# Nanobody mutations against a Deinococcaceae cupin

The target is a quercetin dioxygenase-like cupin family protein from Deinococcaceae.

Target sequence: MRVDRLFDSVHLEPGPGFRVRPFSGEHSTALHFHLEAGAVAAEHAHPHEQLTVILRGELEYVLEGETRVLRAGDAVFVPGNARHGGRALSEVEALEFFTPVREDLMQKLAVAEAVSSSAESSLH

Starting nanobody, numbered sequentially along the chain: QVQLQESGGGLVQPGGSLRLSCAASGDISGINEFGWYRQAPGHQRELVAVKFNDGFILYTESVKGRFTISRDNARKMVYLQMNSLKPEDTAVYYCNAVRYIGSPRTRDKYEYWGQGTQVTVSS

Predicted complex (target, then binder):
Amino acid sequence: MRVDRLFDSVHLEPGPGFRVRPFSGEHSTALHFHLEAGAVAAEHAHPHEQLTVILRGELEYVLEGETRVLRAGDAVFVPGNARHGGRALSEVEALEFFTPVREDLMQKLAVAEAVSSSAESSLH
Amino acid sequence: QVQLQESGGGLVQPGGSLRLSCAASGDISGINEFGWYRQAPGHQRELVAVKFNDGFILYTESVKGRFTISRDNARKMVYLQMNSLKPEDTAVYYCNAVRYIGSPRTRDKYEYWGQGTQVTVSS
């Protein structure tokens, strides 16, 4: 059994007030996504398809030029290579799911975690 | 083969600034990451900053807002601008480059390191 404390462990910070942590299986990635009020998830694209589920807060979301406000319980499908981004109207917490695996994010997380593990080992 | 050479270290007073430079030479095509690490006496080498070839940047928490990593691809240079320096920043600073060879899921990781440059923050 492989278990991760997805919400409470080290996060990557793609921008100010924007934090993410990926967790991957063999074919998919789950991502904890957190925005402070007013923070921006910059518009971007990737080949992975994406499902975003809002757990808390209000997110002004842009997908291929269409803008909507998403709230708790809302889900959005992002096709592969579609441009998307958002701006937090309040503090936002969400889960995102990708297929295939977001190897780009997993590589970045591996670097961040390796530094943390080395620091703890040096105390022995 | 990739060779890295750091410069710009020295002695500076608290609150001061330094700019470290890293000259990359050899076959730098396919380098995925450039970074700066540091090692203080009695400590293990720790990440300071990494810049990925897709533009993503990671900083260790203690330097966020004070240090900036940048890259000049045309000149094959990587920089670390260090502002608001503190005595705790005293260390040997190393330039690092990483190349991955193979498929995205099974890639071998090759690391390259410079010789290091000393930064000392003391009044």

All structures and binding outcomes here were computed by a structure prediction model, and none was measured.

## F52V

Predicted affinity fell with F52V, in the binder's CDR2. Neither the starting design nor this variant could be placed reliably on the target, so no contact explained the cost of the smaller side chain. The starting design remained the current lead.

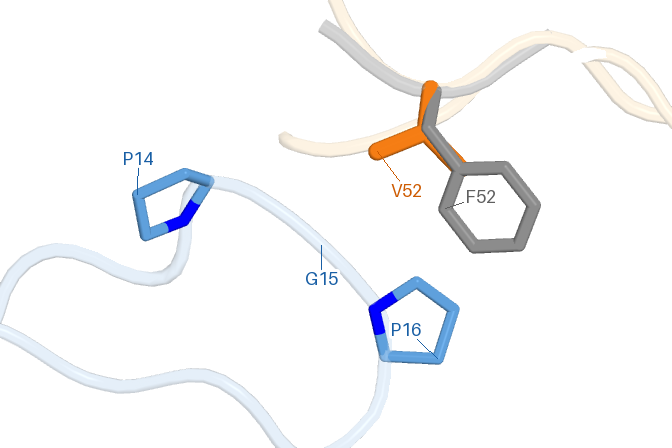
F52V near target P14, G15 and P16, with the old binder overlaid on the new pose; close-ups show the old side chain in gray, the new in orange and target residues in blue. Dashes in these pictures mark polar contacts in a single prediction; the description keeps to bonds found in a majority of the models.

## R105L and D108N

Together, the CDR3 mutations R105L and D108N were predicted to be neutral. Unlike the starting design, this variant had a discernible interface: binder L105 rested against target S24 and G25, while binder N108 found no lasting partner. Removing the two charges brought no overall advantage, and neither mutation was kept.

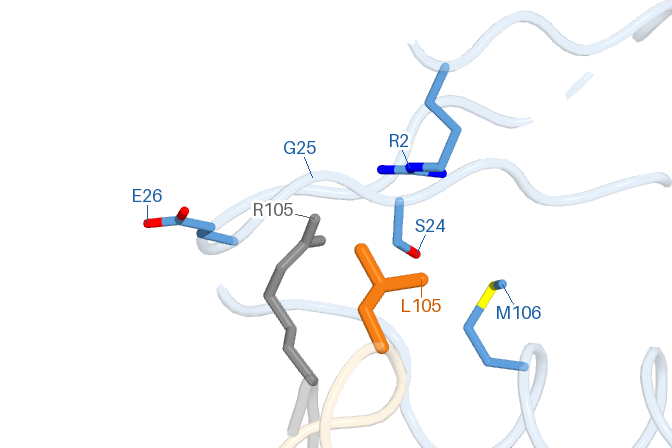
R105L with target R2, S24, G25, E26 and M106, the old binder overlaid on the new pose.

## F56Q

F56Q, in CDR2, was predicted to be deleterious and was dropped. It replaced an aromatic ring with a flexible polar amide, but the binding mode was uncertain before and after, leaving the structural cause open.

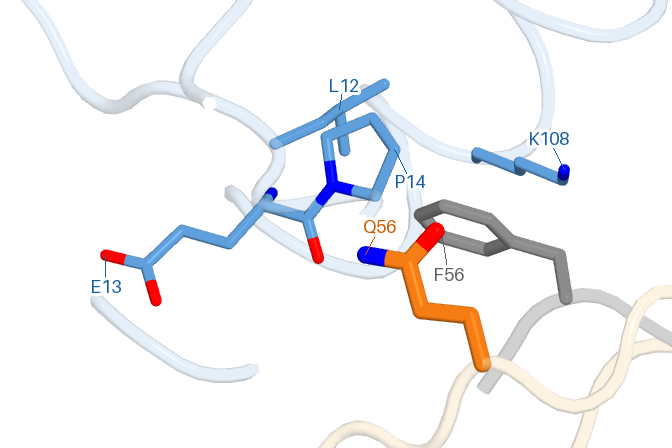
F56Q with target L12, E13, P14 and K108.

## D54N

With D54N, also in CDR2, predicted affinity fell. Neither design docked convincingly. Asparagine keeps roughly the shape of aspartate without its charge, which suggested that the charge mattered. The binder kept D54.

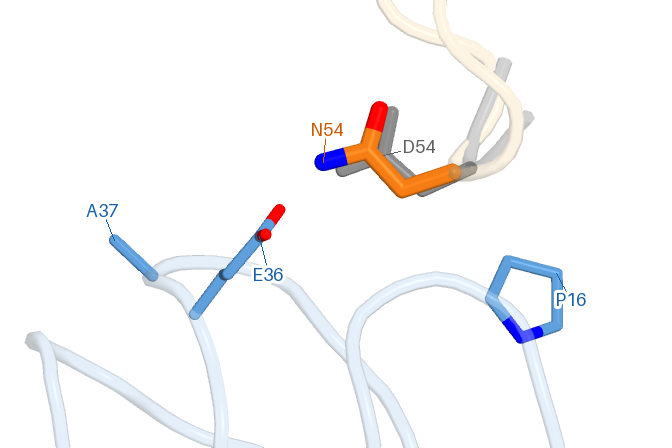
D54N near target P16, E36 and A37, the old binder overlaid on the new pose.

## D54E

D54E was predicted to be damaging and was set aside. It preserved the negative charge but added a methylene to the side chain. There was again no dependable pose to inspect, though the two substitutions together implied that both charge and length counted here.

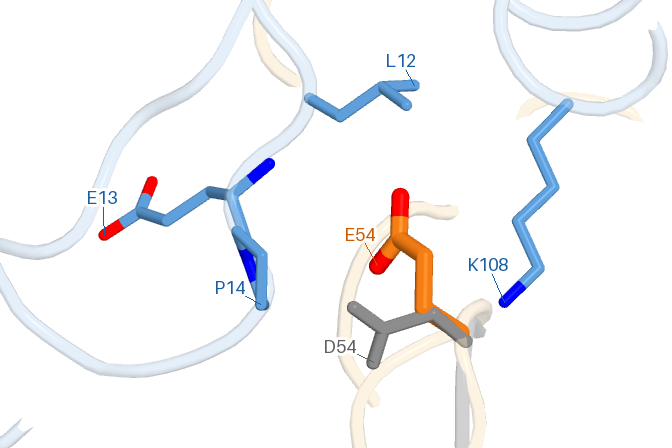
D54E with target L12, E13, P14 and K108, the old binder overlaid on the new pose.

## R107G

Predicted affinity rose with R107G in CDR3, and this variant became the current lead. The complex now had a defined pose, yet binder G107 made no persistent contact with the target, so the benefit was probably indirect. Glycine may have let the loop bend differently, or losing a bulky cation may have eased the approach to the target.

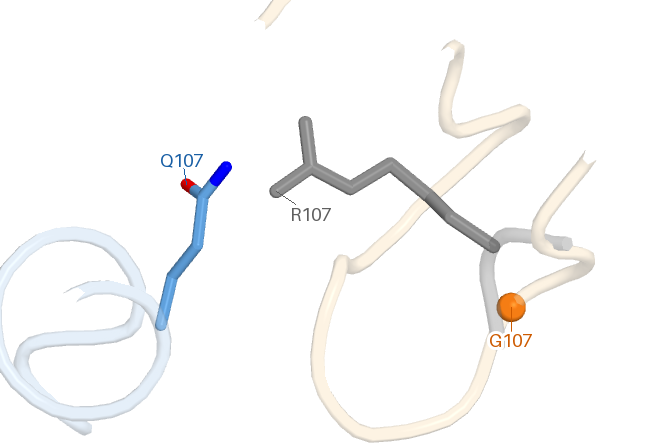
Binder mutation R107G with target Q107.

## F56L on the R107G background

F56L was predicted to be strongly deleterious. In the current lead, the ring of binder F56 lay against target loop residues L12, E13 and P14 and against K108 on a helix. With leucine, the binder no longer had a reliable pose. Hydrophobicity alone seemed insufficient, perhaps because a broad, flat ring was needed to span loop and helix. F56 stayed.

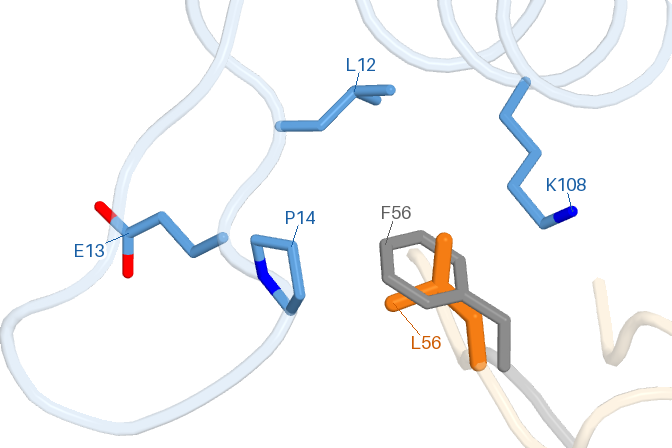
F56L with target L12, E13, P14 and K108.

## D54L and S103R

Combining D54L in CDR2 with S103R in CDR3 lowered predicted affinity sharply. Binder D54 had formed a salt bridge with target K108, and binder S103 a hydrogen bond with target E103; the variant had no settled binding mode. Leucine cannot pair with a lysine's charge, and arginine is much bulkier than serine. Either could have been responsible, and both were discarded.

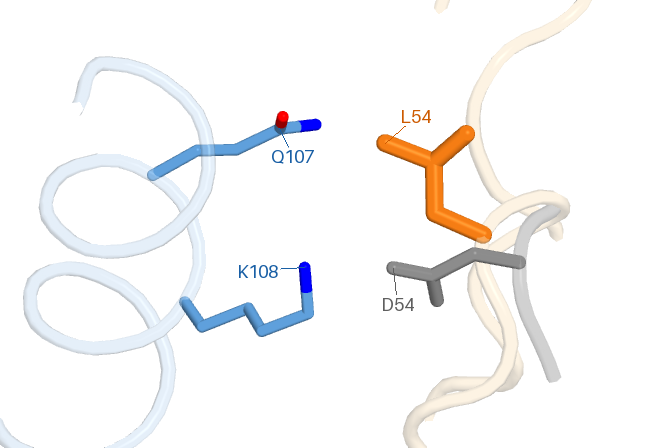
D54L with target Q107 and K108, the variant overlaid on the earlier design's pose.

## F52L and Y59E

The CDR2 pair F52L and Y59E was predicted to be highly damaging and was not kept. Binder F52 had covered Q107, K108 and V111 on the target helix, whereas binder Y59 only grazed V115. The variant could not be positioned with confidence. Loss of the well-packed ring was the likelier cause, consistent with F52V, but the new charge at position 59 could also have contributed.

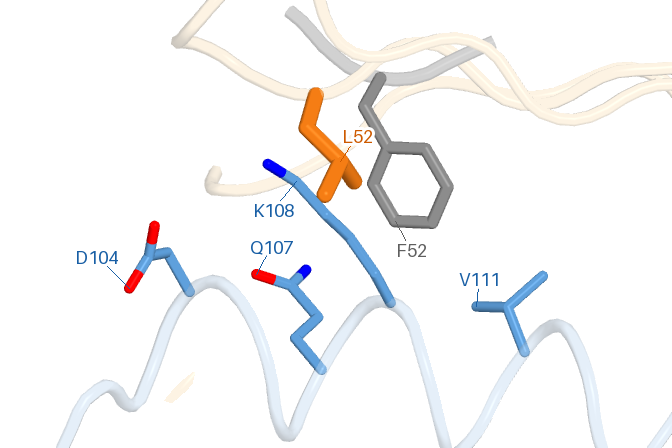
F52L with target D104, Q107, K108 and V111.

## F56N

Predicted affinity fell steeply with F56N. The ring's packing against target L12, E13, P14 and K108 gave way to an uncertain pose. A short polar amide presumably could not cover that surface, in line with the glutamine and leucine results. The current lead was unchanged.

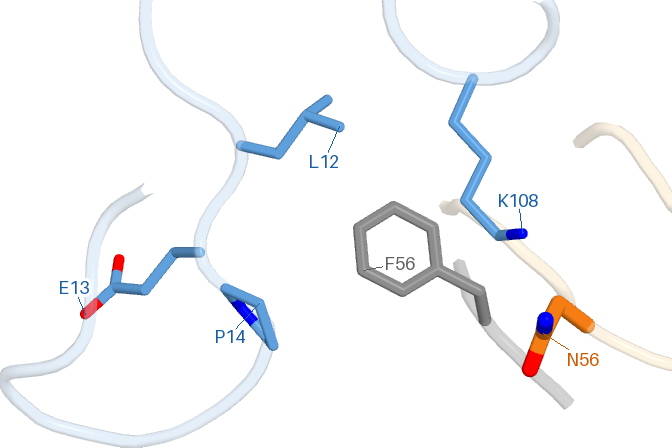
F56N with target L12, E13, P14 and K108.

## L58I

L58I, in CDR2, was predicted to be beneficial. Binder L58 had packed against V111 and A112 of the target helix, and isoleucine held both contacts while also reaching K108. Moving the branch closer to the backbone may have given a snugger fit at the same size and hydrophobicity. The design carrying R107G and L58I became the current lead.

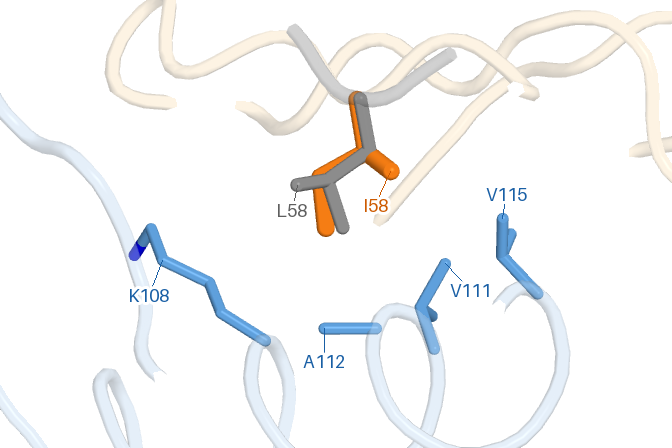
L58I with target K108, V111, A112 and V115.

## D54T

D54T was predicted to be severely deleterious. Binder D54 had kept its salt bridge to target K108 despite lying near the like-charged target D104, and with threonine no credible pose remained. The ion pair apparently outweighed any repulsion, and a hydroxyl could not replace it. Aspartate was retained.

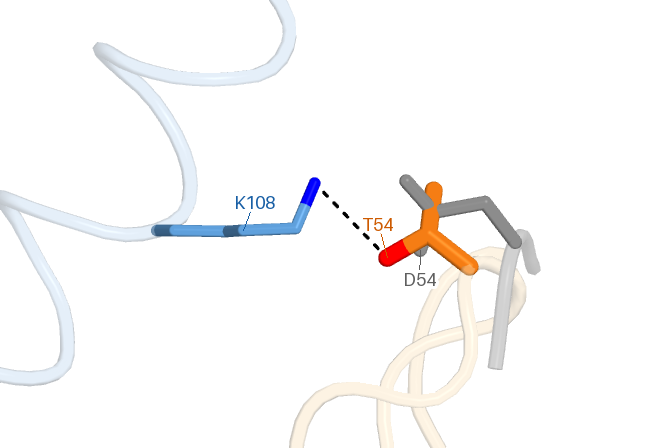
D54T with target K108.

## F56L on the R107G and L58I background

Tried with I58 in place, F56L lowered predicted affinity, though less severely than before. A pose survived this time: binder L56 still touched target K108 but lost the ring's contacts with L12, E13 and P14. Binder V50 also came away from target V111. This supported the idea that the ring tied the target's loop and helix together, and F56 was kept.

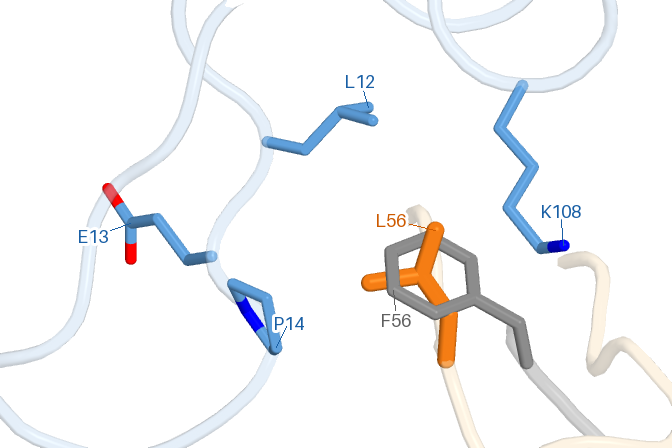
F56L in the I58 binder, with target L12, E13, P14 and K108.

## Y100F

In CDR3, Y100F was predicted to be tolerated, leaving affinity about level. Both rings packed against target Q107, so the hydroxyl appeared dispensable. With nothing gained, the current lead retained Y100.

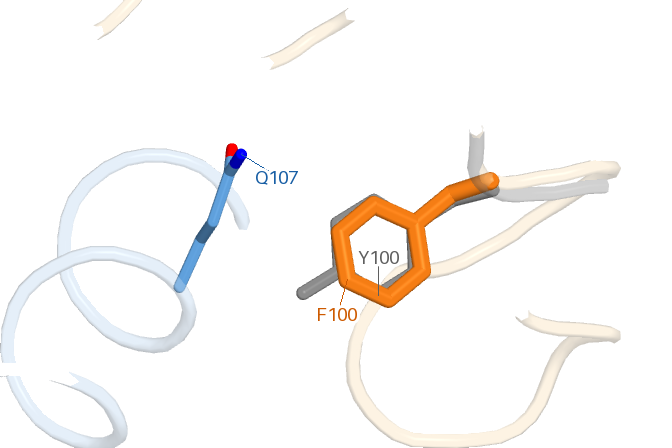
Y100F with target Q107.

## F56Y and P104V

Predicted affinity rose substantially when F56Y in CDR2 was combined with P104V in CDR3. Binder Y56 still packed against target L12 and K108, gave up P14, and formed a hydrogen bond to the backbone of E13, presumably through its new hydroxyl.

Binder P104 had packed against target E103 and Q107. Valine kept Q107, added M106 and made a backbone hydrogen bond to E103, plausibly using the amide hydrogen that proline lacks. Elsewhere, binder N32 gained packing against target Q107, while binder E33 lost its hydrogen bond to that residue. Neither mutation was tested alone, so the credit could not be divided. Both entered the current lead.

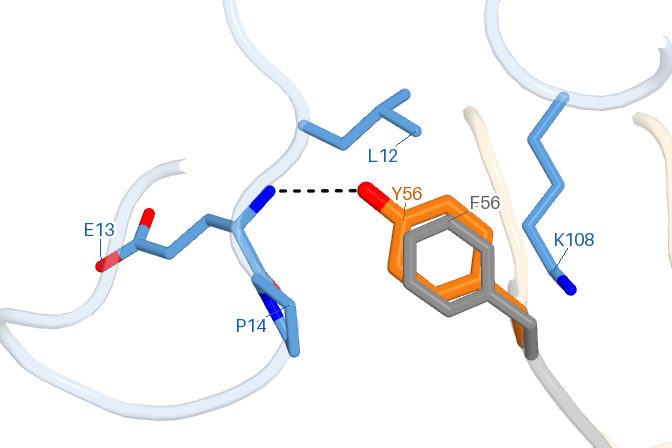
F56Y with target L12, E13, P14 and K108.

## S103K

S103K, in CDR3, was predicted to be very damaging. Binder S103 had hydrogen-bonded to target E103, but lysine made no stable contact despite its complementary charge. The pose shifted: binder Y56 and I58 picked up target L105 and K108 respectively, while binder N32 and F52 lost target Q107 and binder V50 lost V111. The site probably suited a short hydrogen-bonding group better than a long cation, which would also fit the variant containing S103R. Serine stayed.

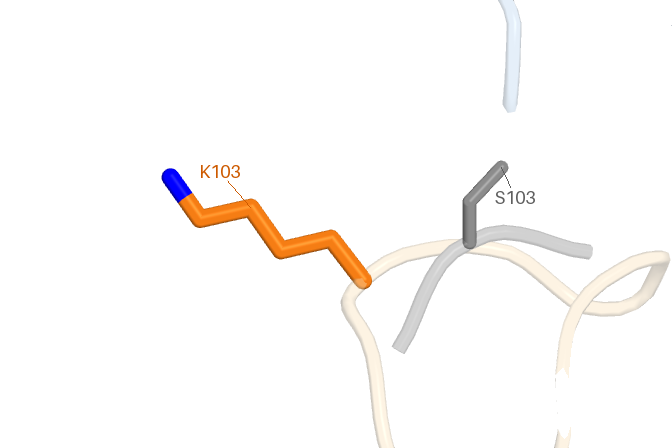
S103K, the old binder overlaid on the new pose, with no target residue near enough to draw.

## The final design

The best design carried F56Y, L58I, P104V and R107G. Its predicted affinity was far above that of the starting nanobody, and its interface was modelled with confidence.

Final sequence: QVQLQESGGGLVQPGGSLRLSCAASGDISGINEFGWYRQAPGHQRELVAVKFNDGYIIYTESVKGRFTISRDNARKMVYLQMNSLKPEDTAVYYCNAVRYIGSVRTGDKYEYWGQGTQVTVSS

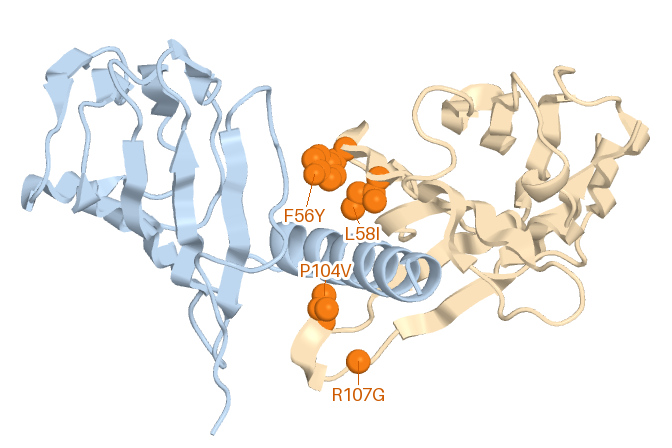
The final complex, with the target in pale blue, the binder in pale orange and side chains that differ from the start as orange spheres.

## What the predictions favored

The predictions favored a binder built around the target's helical stretch from E103 to V115. In CDR2, they favored F52 against target Q107, K108 and V111, a short acidic D54 paired with K108, and an aromatic ring at position 56 reaching the loop at L12 and E13. Isoleucine was preferred to leucine at position 58, over target V111 and A112, although its extra K108 contact was absent from the final model. Binder V50 and framework L47 extended the hydrophobic cover over target V111 and V115.

In CDR3, the predictions favored a small polar S103 bonded to target E103, glycine over arginine at position 107, and either tyrosine or phenylalanine at position 100, which packed on target Q107 along with CDR1's N32. Y56 and V104, each adding a hydrogen bond, were supported as a pair. Binder R105 packed against the like-charged target R2, a possible strain that was never tested in the final design.

The changes to avoid, on these predictions, were non-aromatic side chains at binder positions 52 and 56, neutralizing or lengthening D54, and long basic residues at binder position 103.